Nanobody variants against Activator of HSP90 ATPase

The starting design is a 115-residue nanobody (VHH) that sits against a bacterial Activator of HSP90 ATPase mainly through its CDR3 loop. All structures and binding effects described here are predicted by computer, and none is measured in the laboratory.

Target sequence: MTTDKEPIPGDQARVSVVVGVPPEVAFRIFTEEIDLWWRRGLKYRMPGTSLGSIQIEPREGGLVFESFESGSETKIFEKGKIIVWEPPSRLVFDWRGVNFSADEKTEVEVTFQRNSSGTLVTVTHRGWSRIRADHPVRHNLETSSFIGMIGLWWGDLMSSLRDYSAESRHVDG

Starting nanobody: QLQLVESGGGLVQAGGSMRLSCAASRNVGNTMVGWHRQAPGKQRELVAKILGSLTSYADSVKGRFTISRDNTKNTVYLQMNSLKVEDTAVYYCAALLLQLMASYWGQGTQVTVSS

Folding the sequences together gives this model.
């Protein structure tokens, strides 16, 4: 029973990386230590202060969010919400854009599969075929270019995850 | 809280040149920024884009338009040479912020090319 349906063109970007730690460690790094490997700068985080953080609340219904200081206040930017929390193998959260209508959302699925080198971590960002073709988020790009750019964006983040996993004491765990 | 403001549009004769500026309220050097245009009765189209040092252009403007950026001024430019009447449009700059799943758009600036 290994039949994978061919994805709908333009619906998803999928990126995989092998990290040199077992799935239990990879899942913890991905979630609990996200702030330490999620790249900084405007390409990856809210514009503003370098004092900000990105966090995942570790439960179904938990938030994926950024926090940052603005004066004496802590401000929160919700990026998404956990739909599936199945450590150590699977995480799914929604991810909605600023201009998304109530009927528009995407999902990010992250899977953690044990292999001989550690863990194959796969990110699948899907649901793009249900986002209207003229939505501003598409930047008037052709569908293949838009999906390709999302894939490259995740690829940069996954390379950071791999490098972080290799440089820390987590290799020994 | 990213704001983009276009300037530099106006009336120009065919064969002339014009430079548009897109001033950003924050540094956008690591994001994709594009210049788009919408001619009367047509859909908005991407004419030029820049990401880091990489640029690309629509076939209709290749060789005539140049996109560039000055990160010290948080500004992206569109240099338009050998302008044609067909280039008449409202020109918009936009930045794609994938971390927000959003594009931020300026208000647009009118470019009118007269014969």
């Amino acid at each position: 029973m290994t039949t994978d349906k061919e994805p709908i063109p333009g619906d998803q970007a999928r990126v995989s990386v092998v990290v040199g730690v077992p799935p239990e460690v990879a899942f913890r790094i991905f979630t609990e230590e996200i702030d330490l490997w999620w790249r900084r700068g405007l390409k990856y985080r809210m514009p503003g202060t370098s004092l900000g953080s990105i966090q995942i609340e570790p439960r179904e219904g938990g938030l994926v969010f950024e926090s940052f200081e603005s004066g004496s206040e802590t401000k929160i930017f919700e990026k998404g919400k956990i739909i599936v929390w199945e450590p150590p193998s699977r995480l799914v959260f929604d991810w909605r854009g600023v201009n998304f209508s109530a009927d528009e959302k995407t999902e990010v699925e992250v899977t953690f599969q044990r292999n001989s080198s550690g863990t194959l971590v796969t990110v699948t960002h899907r649901g793009w075929s249900r986002i209207r073709a003229d939505h501003p988020v598409r930047h008037n790009l052709e569908t293949s270019s838009f999906i390709g750019m999302i894939g490259l964006w995740w690829g940069d983040l996954m390379s950071s995850l791999r490098d972080y996993s290799a440089e820390s004491r987590h290799v020994d765990g | 809280q990213l704001q983009l403001v276009e300037s530099g549009g106006g009336l120009v004769q065919a064969g002339g040149s014009m430079r548009l500026s897109c001033a950003a309220s924050r540094n956008v050097g690591n994001t994709m920024v594009g210049w788009h245009r919408q001619a009367p009765g047509k859909q908005r189209e991407l004419v030029a884009k820049i990401l880091g040092s990489l640029t690309s252009y629509a076939d209709s403007v290749k060789g005539r338009f140049t996109i560039s950026r000055d990160n010290t001024k948080n500004t992206v430019y569109l240099q338009m040479n050998s302008l044609k009447v067909e280039d008449t449009a409202v020109y918009y700059c936009a930045a794609l912020l994938l971390q927000l799943m959003a594009s931020y758009w300026g208000q647009g600036t009118q470019v009118t090319v007269s014969s």

Residues are numbered sequentially along each chain, without an antibody numbering scheme. Binder residues 96 to 103 of CDR3 lie across the target's loops, helices and strands. Beside them, CDR1 touches target K43, P47 and M149, CDR2 meets target L141, and framework H36 hydrogen-bonds to target H139 and N140. Each design makes one binder mutation in the baseline, meaning the best design so far.

L98→I changes a leucine that rests against the target's helical M149, I150 and W153. Predicted binding is impaired. No reliable bound structure emerges, but branching nearer the backbone may spoil the fit. The starting design stays the baseline.

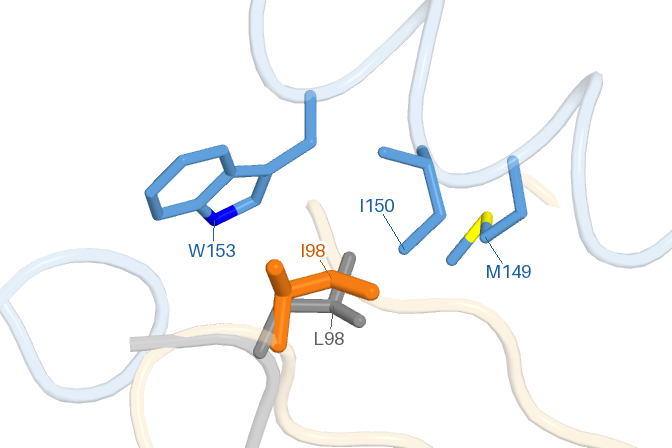
L98→I beside target M149, I150 and W153, with the old side chain gray, the new one orange and target residues blue. Throughout, dashed lines are the polar contacts of just the one model drawn; a bond that most other predictions lack is treated as absent in the text.

L96→T replaces a leucine touching target V137 and H139. The computed effect is a reduction in binding. Threonine's contacts are uncertain, though a shorter, more polar side chain probably covers these residues less well.

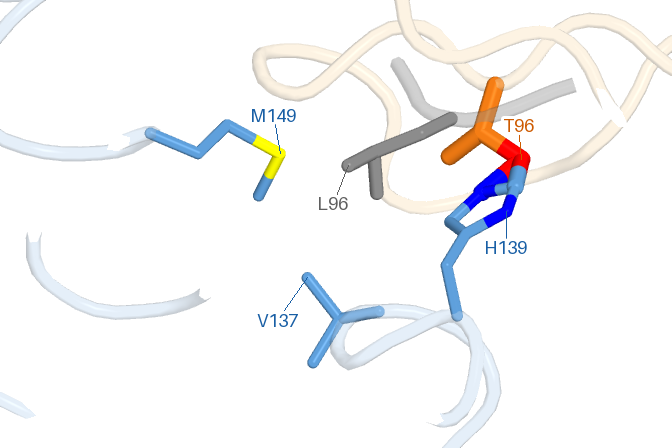
L96→T with target V137, H139 and M149.

L98→Y puts a phenol ring where leucine meets target M149, I150 and W153. Binding is predicted to weaken relative to the baseline. The model cannot place this variant with confidence, and the rigid ring may not fit the space leucine fills.

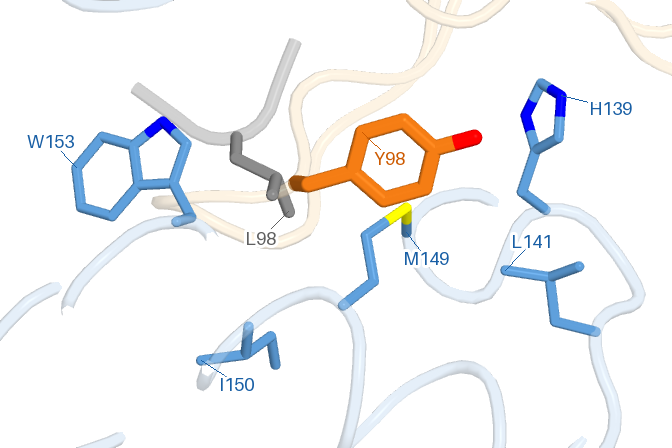
L98→Y overlaid on the baseline pose, near target M149, I150 and W153.

A102→V enlarges a CDR3 alanine that only grazes target V98, N99 and V137. Modelled binding is impaired. With no dependable structure, crowding or a shift in the loop's shape is only a possible explanation.

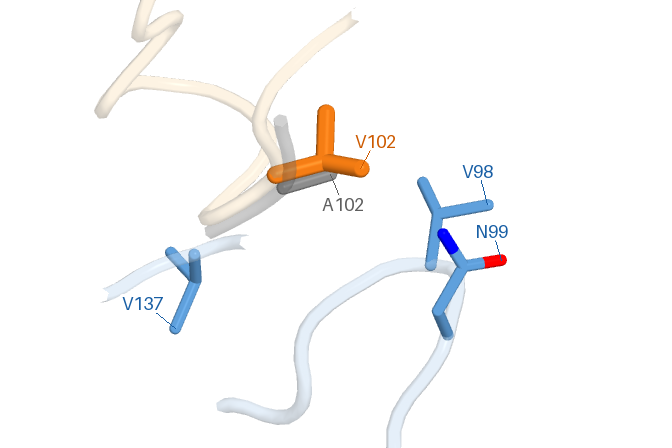
A102→V with target V98, N99 and V137.

T31→A trims a CDR1 threonine that has no consistent contact with the target. The expected effect is a reduction in binding. The variant's placement is unresolved, and contacts do not explain the result.

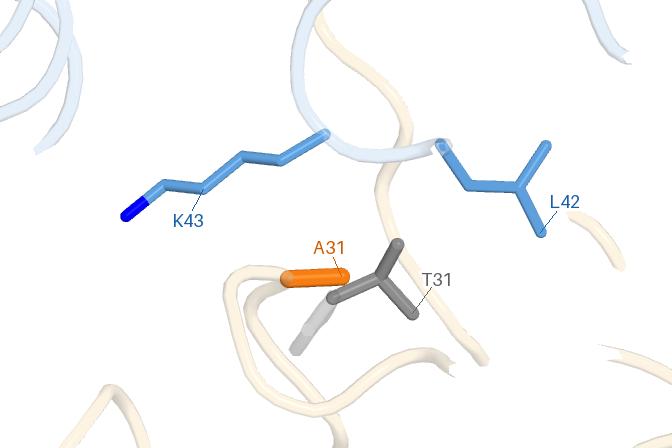
T31→A near target L42 and K43.

L96→N substitutes an amide for the leucine against target V137 and H139. The prediction is weaker binding than the baseline, with no clear bound geometry. Together with the threonine result, this suggests a preference for a nonpolar side chain of leucine's reach.

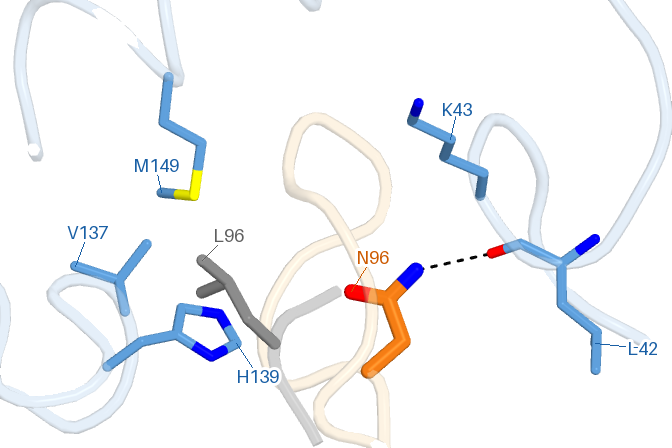
L96→N with target V137, H139 and M149.

L98→F sets a nonpolar ring in place of the leucine on target M149, I150 and W153. Predicted binding is impaired. The new contacts are unknown, but tyrosine's hydroxyl now seems unlikely to be its only problem, and shape probably matters.

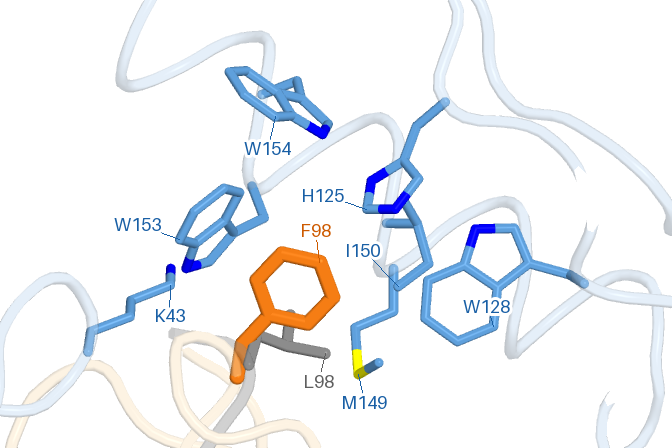
L98→F among target M149, I150, W153 and W154.

A94→S adds a hydroxyl at the base of CDR3, where alanine just brushes target H139. The computed effect is reduced binding. No trustworthy pose shows why, although a polar group might disturb the loop's footing.

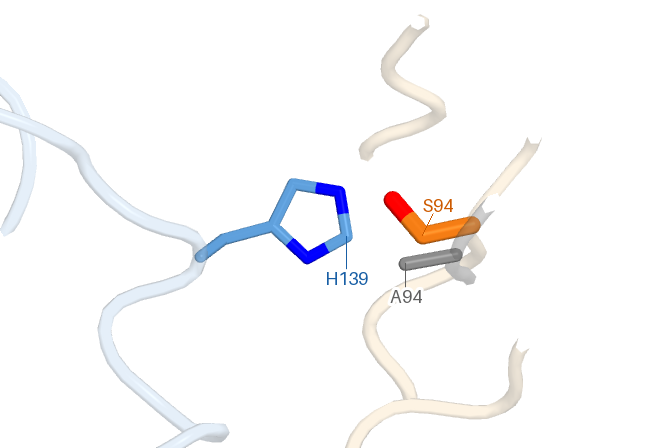
A94→S beside target H139.

S103→L replaces a serine that hydrogen-bonds to target H139 and the backbone of target P136. Binding is predicted to weaken relative to the baseline. The complex is poorly defined, but leucine's side chain cannot form either bond, which is a likely cost.

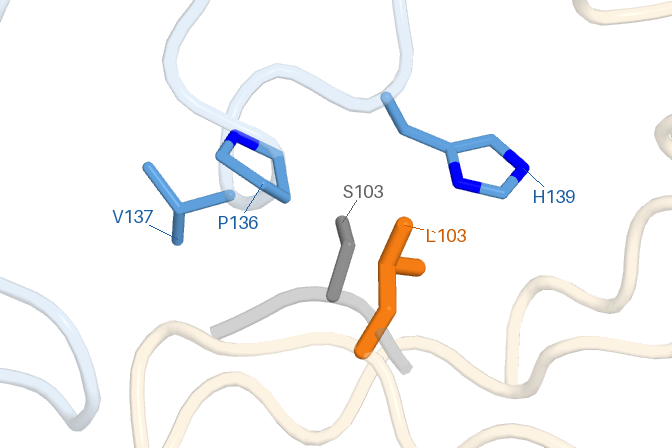
S103→L with target P136, V137 and H139.

L98→G removes the side chain lying against target M149, I150 and W153. Modelled binding is impaired, and no firm pose results. Glycine presumably leaves this hydrophobic patch uncovered and may also loosen the loop.

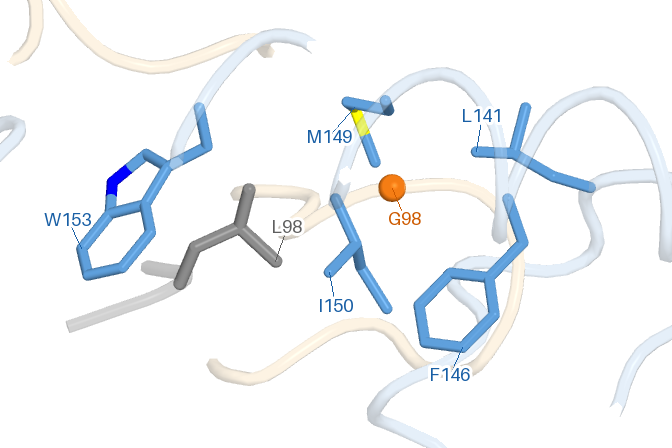
L98→G overlaid on the baseline pose, near target M149, I150 and W153.

L98→R swaps the same leucine, on target M149, I150 and W153, for a long, charged residue. The expected effect is a reduction in binding. Where arginine settles is unclear, but burying its charge among nonpolar groups would probably be costly.

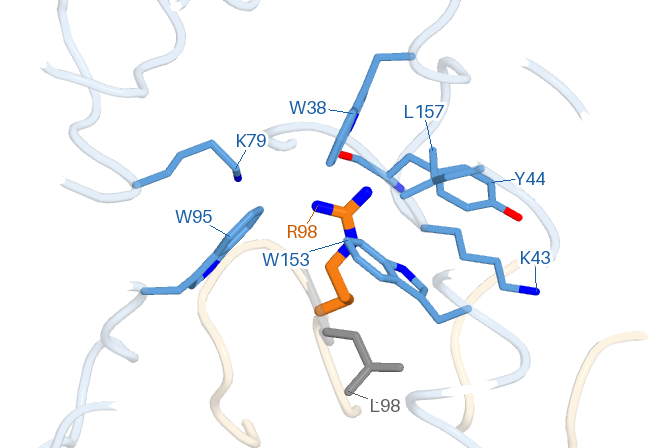
L98→R overlaid on the baseline pose, near target K43, Y44, K79 and W153.

M101→Y changes a methionine nestled among target W95, R96, G97, F100, H125 and W128. The prediction is weaker binding than the baseline. The bound arrangement is uncertain, though tyrosine may be too bulky for this largely aromatic pocket.

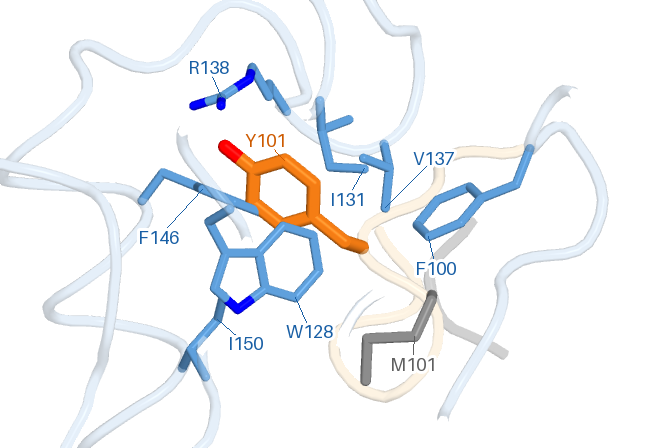
M101→Y overlaid on the baseline pose, near target F100, W128 and V137.

L98→N exchanges the leucine contacting target M149, I150 and W153 for a polar residue of similar size. Predicted binding is impaired, and no contacts can be reliably assigned. Taken together, the mutations here suggest that the patch needs both leucine's shape and its hydrophobicity.

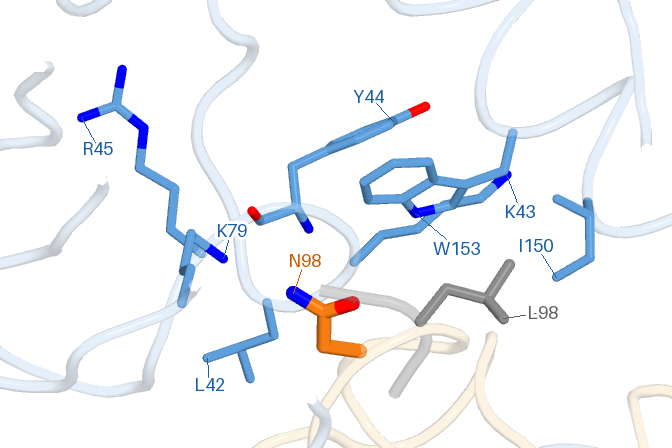
L98→N with target K43, Y44, I150 and W153.

Q99→G removes a glutamine side chain that lies along target K43, Y44 and R45 and hydrogen-bonds to the backbone of target L42 and R45. The glutamine's own backbone bonds to target K79. The computed effect on binding is a large improvement, and this design becomes the baseline.

G99 keeps the K79 bond and forms a backbone-to-backbone hydrogen bond with target K43. Binder R26, M32 and L100 gain contacts with target L42, L141 and M46 respectively, while binder L96 loses target V137. Glycine's small size and backbone freedom probably let CDR3 settle closer to the target loop.

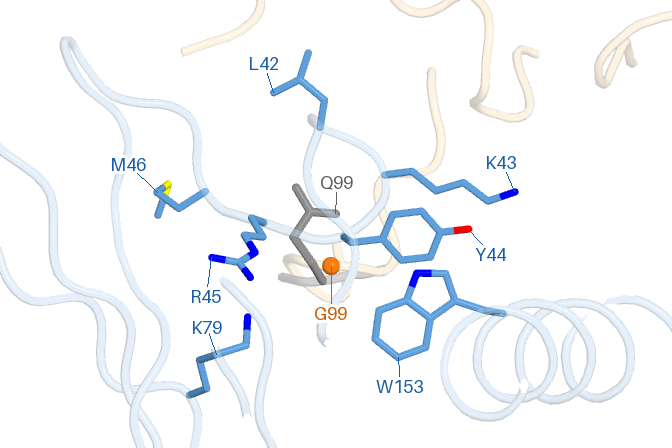
Q99→G with target L42, K43, Y44, R45 and K79.

G99→Y places a large ring on the residue whose backbone bonds to target K43 and K79. Binding is predicted to be far weaker than the baseline, so G99 stays.

Y99 touches target W38, Y44, R45, M46, F77, K79, W95 and W153, hydrogen-bonds to target E66 and keeps the K79 bond. Binder A94 gains a backbone bond to target H139, and binder L96 regains target V137. However, the K43 backbone bond disappears, as do the contacts of binder L51 with target M149 and binder L100 with target M46. As with glutamine, side-chain contacts here seem to be worth less than a close backbone approach.

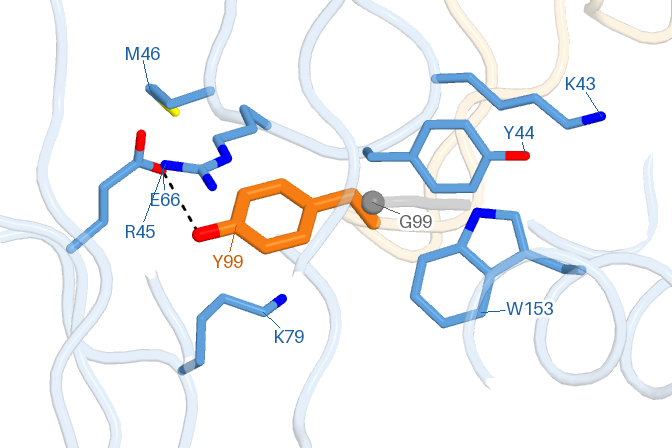
G99→Y with target K43, Y44, E66, K79 and W153.

M101→L alters the methionine that, in the G99 baseline, touches target W95, F100, H125 and W128. Modelled binding is improved, and L101 joins G99 in the baseline. Leucine keeps those neighbours and adds target R96. Less flexible than methionine and more compact than tyrosine, it may fill the pocket without crowding it.

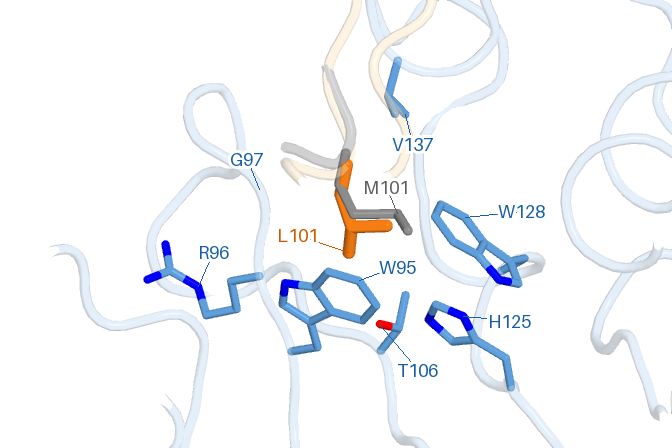
M101→L among target W95, R96, H125 and W128.

L51→E puts an acidic residue in CDR2, where leucine touches target M149. The predicted effect on binding is an improvement, and E51 is carried forward. The glutamate forms a salt bridge with target K43. Binder T31 gains target L42 and binder L96 gains target V137 and M149, while binder N30 loses target K43. The charge pair is the likely benefit, perhaps helped by L96 taking over the M149 contact.

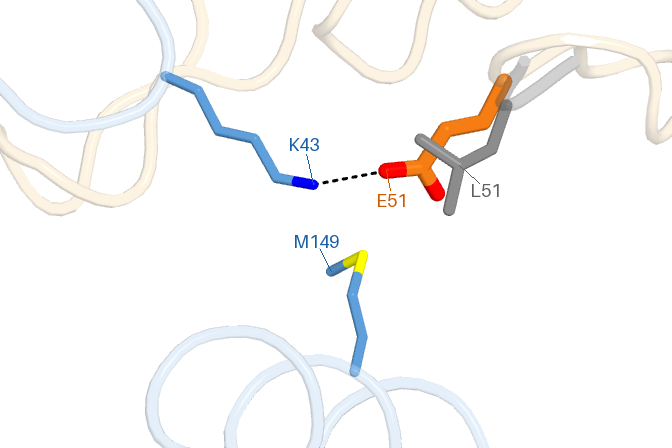
L51→E with target K43 and M149.

The best design overall combines Q99→G, M101→L and L51→E. Its interface is modelled with confidence, and its predicted binding is far better than that of the starting design.

Final nanobody: QLQLVESGGGLVQAGGSMRLSCAASRNVGNTMVGWHRQAPGKQRELVAKIEGSLTSYADSVKGRFTISRDNTKNTVYLQMNSLKVEDTAVYYCAALLLGLLASYWGQGTQVTVSS

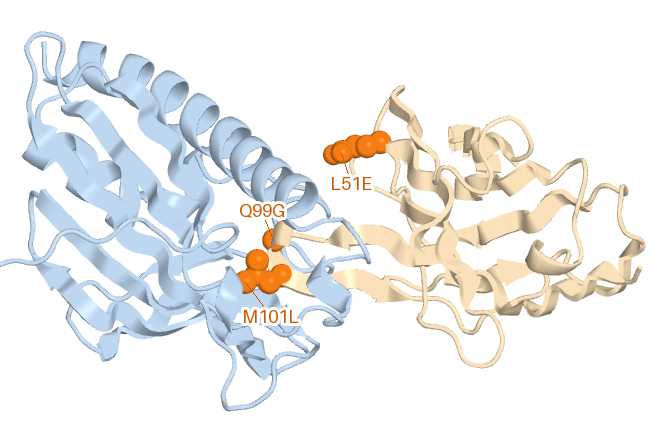
The final complex, with the target pale blue, the binder pale orange and side chains that differ from the start shown as orange spheres.

Against this target, the predictions favor a CDR3 with medium-sized aliphatic side chains around a glycine. Binder L98 covers target M149, I150 and W153, L101 fills the pocket lined by target W95, F100, H125 and W128, and L96 lies on target V137, H139 and M149. Binder G99 bonds through its backbone to target K43 and K79. The favored polar residues have specific partners: binder E51 pairs with target K43, and binder S103 bonds to target P136 and H139. Binder H36, L97 and L100 also form part of the interface, but no alternatives are tested there.

The predictions argue against aromatic rings at binder positions 98, 99 and 101, polar residues at 96 and 98, isoleucine or glycine at 98, and losing the hydroxyl at 103. They also favor keeping binder T31, A94 and A102 despite their sparse starting contacts, and leaving position 99 without a side chain even when a larger residue would touch more of the target.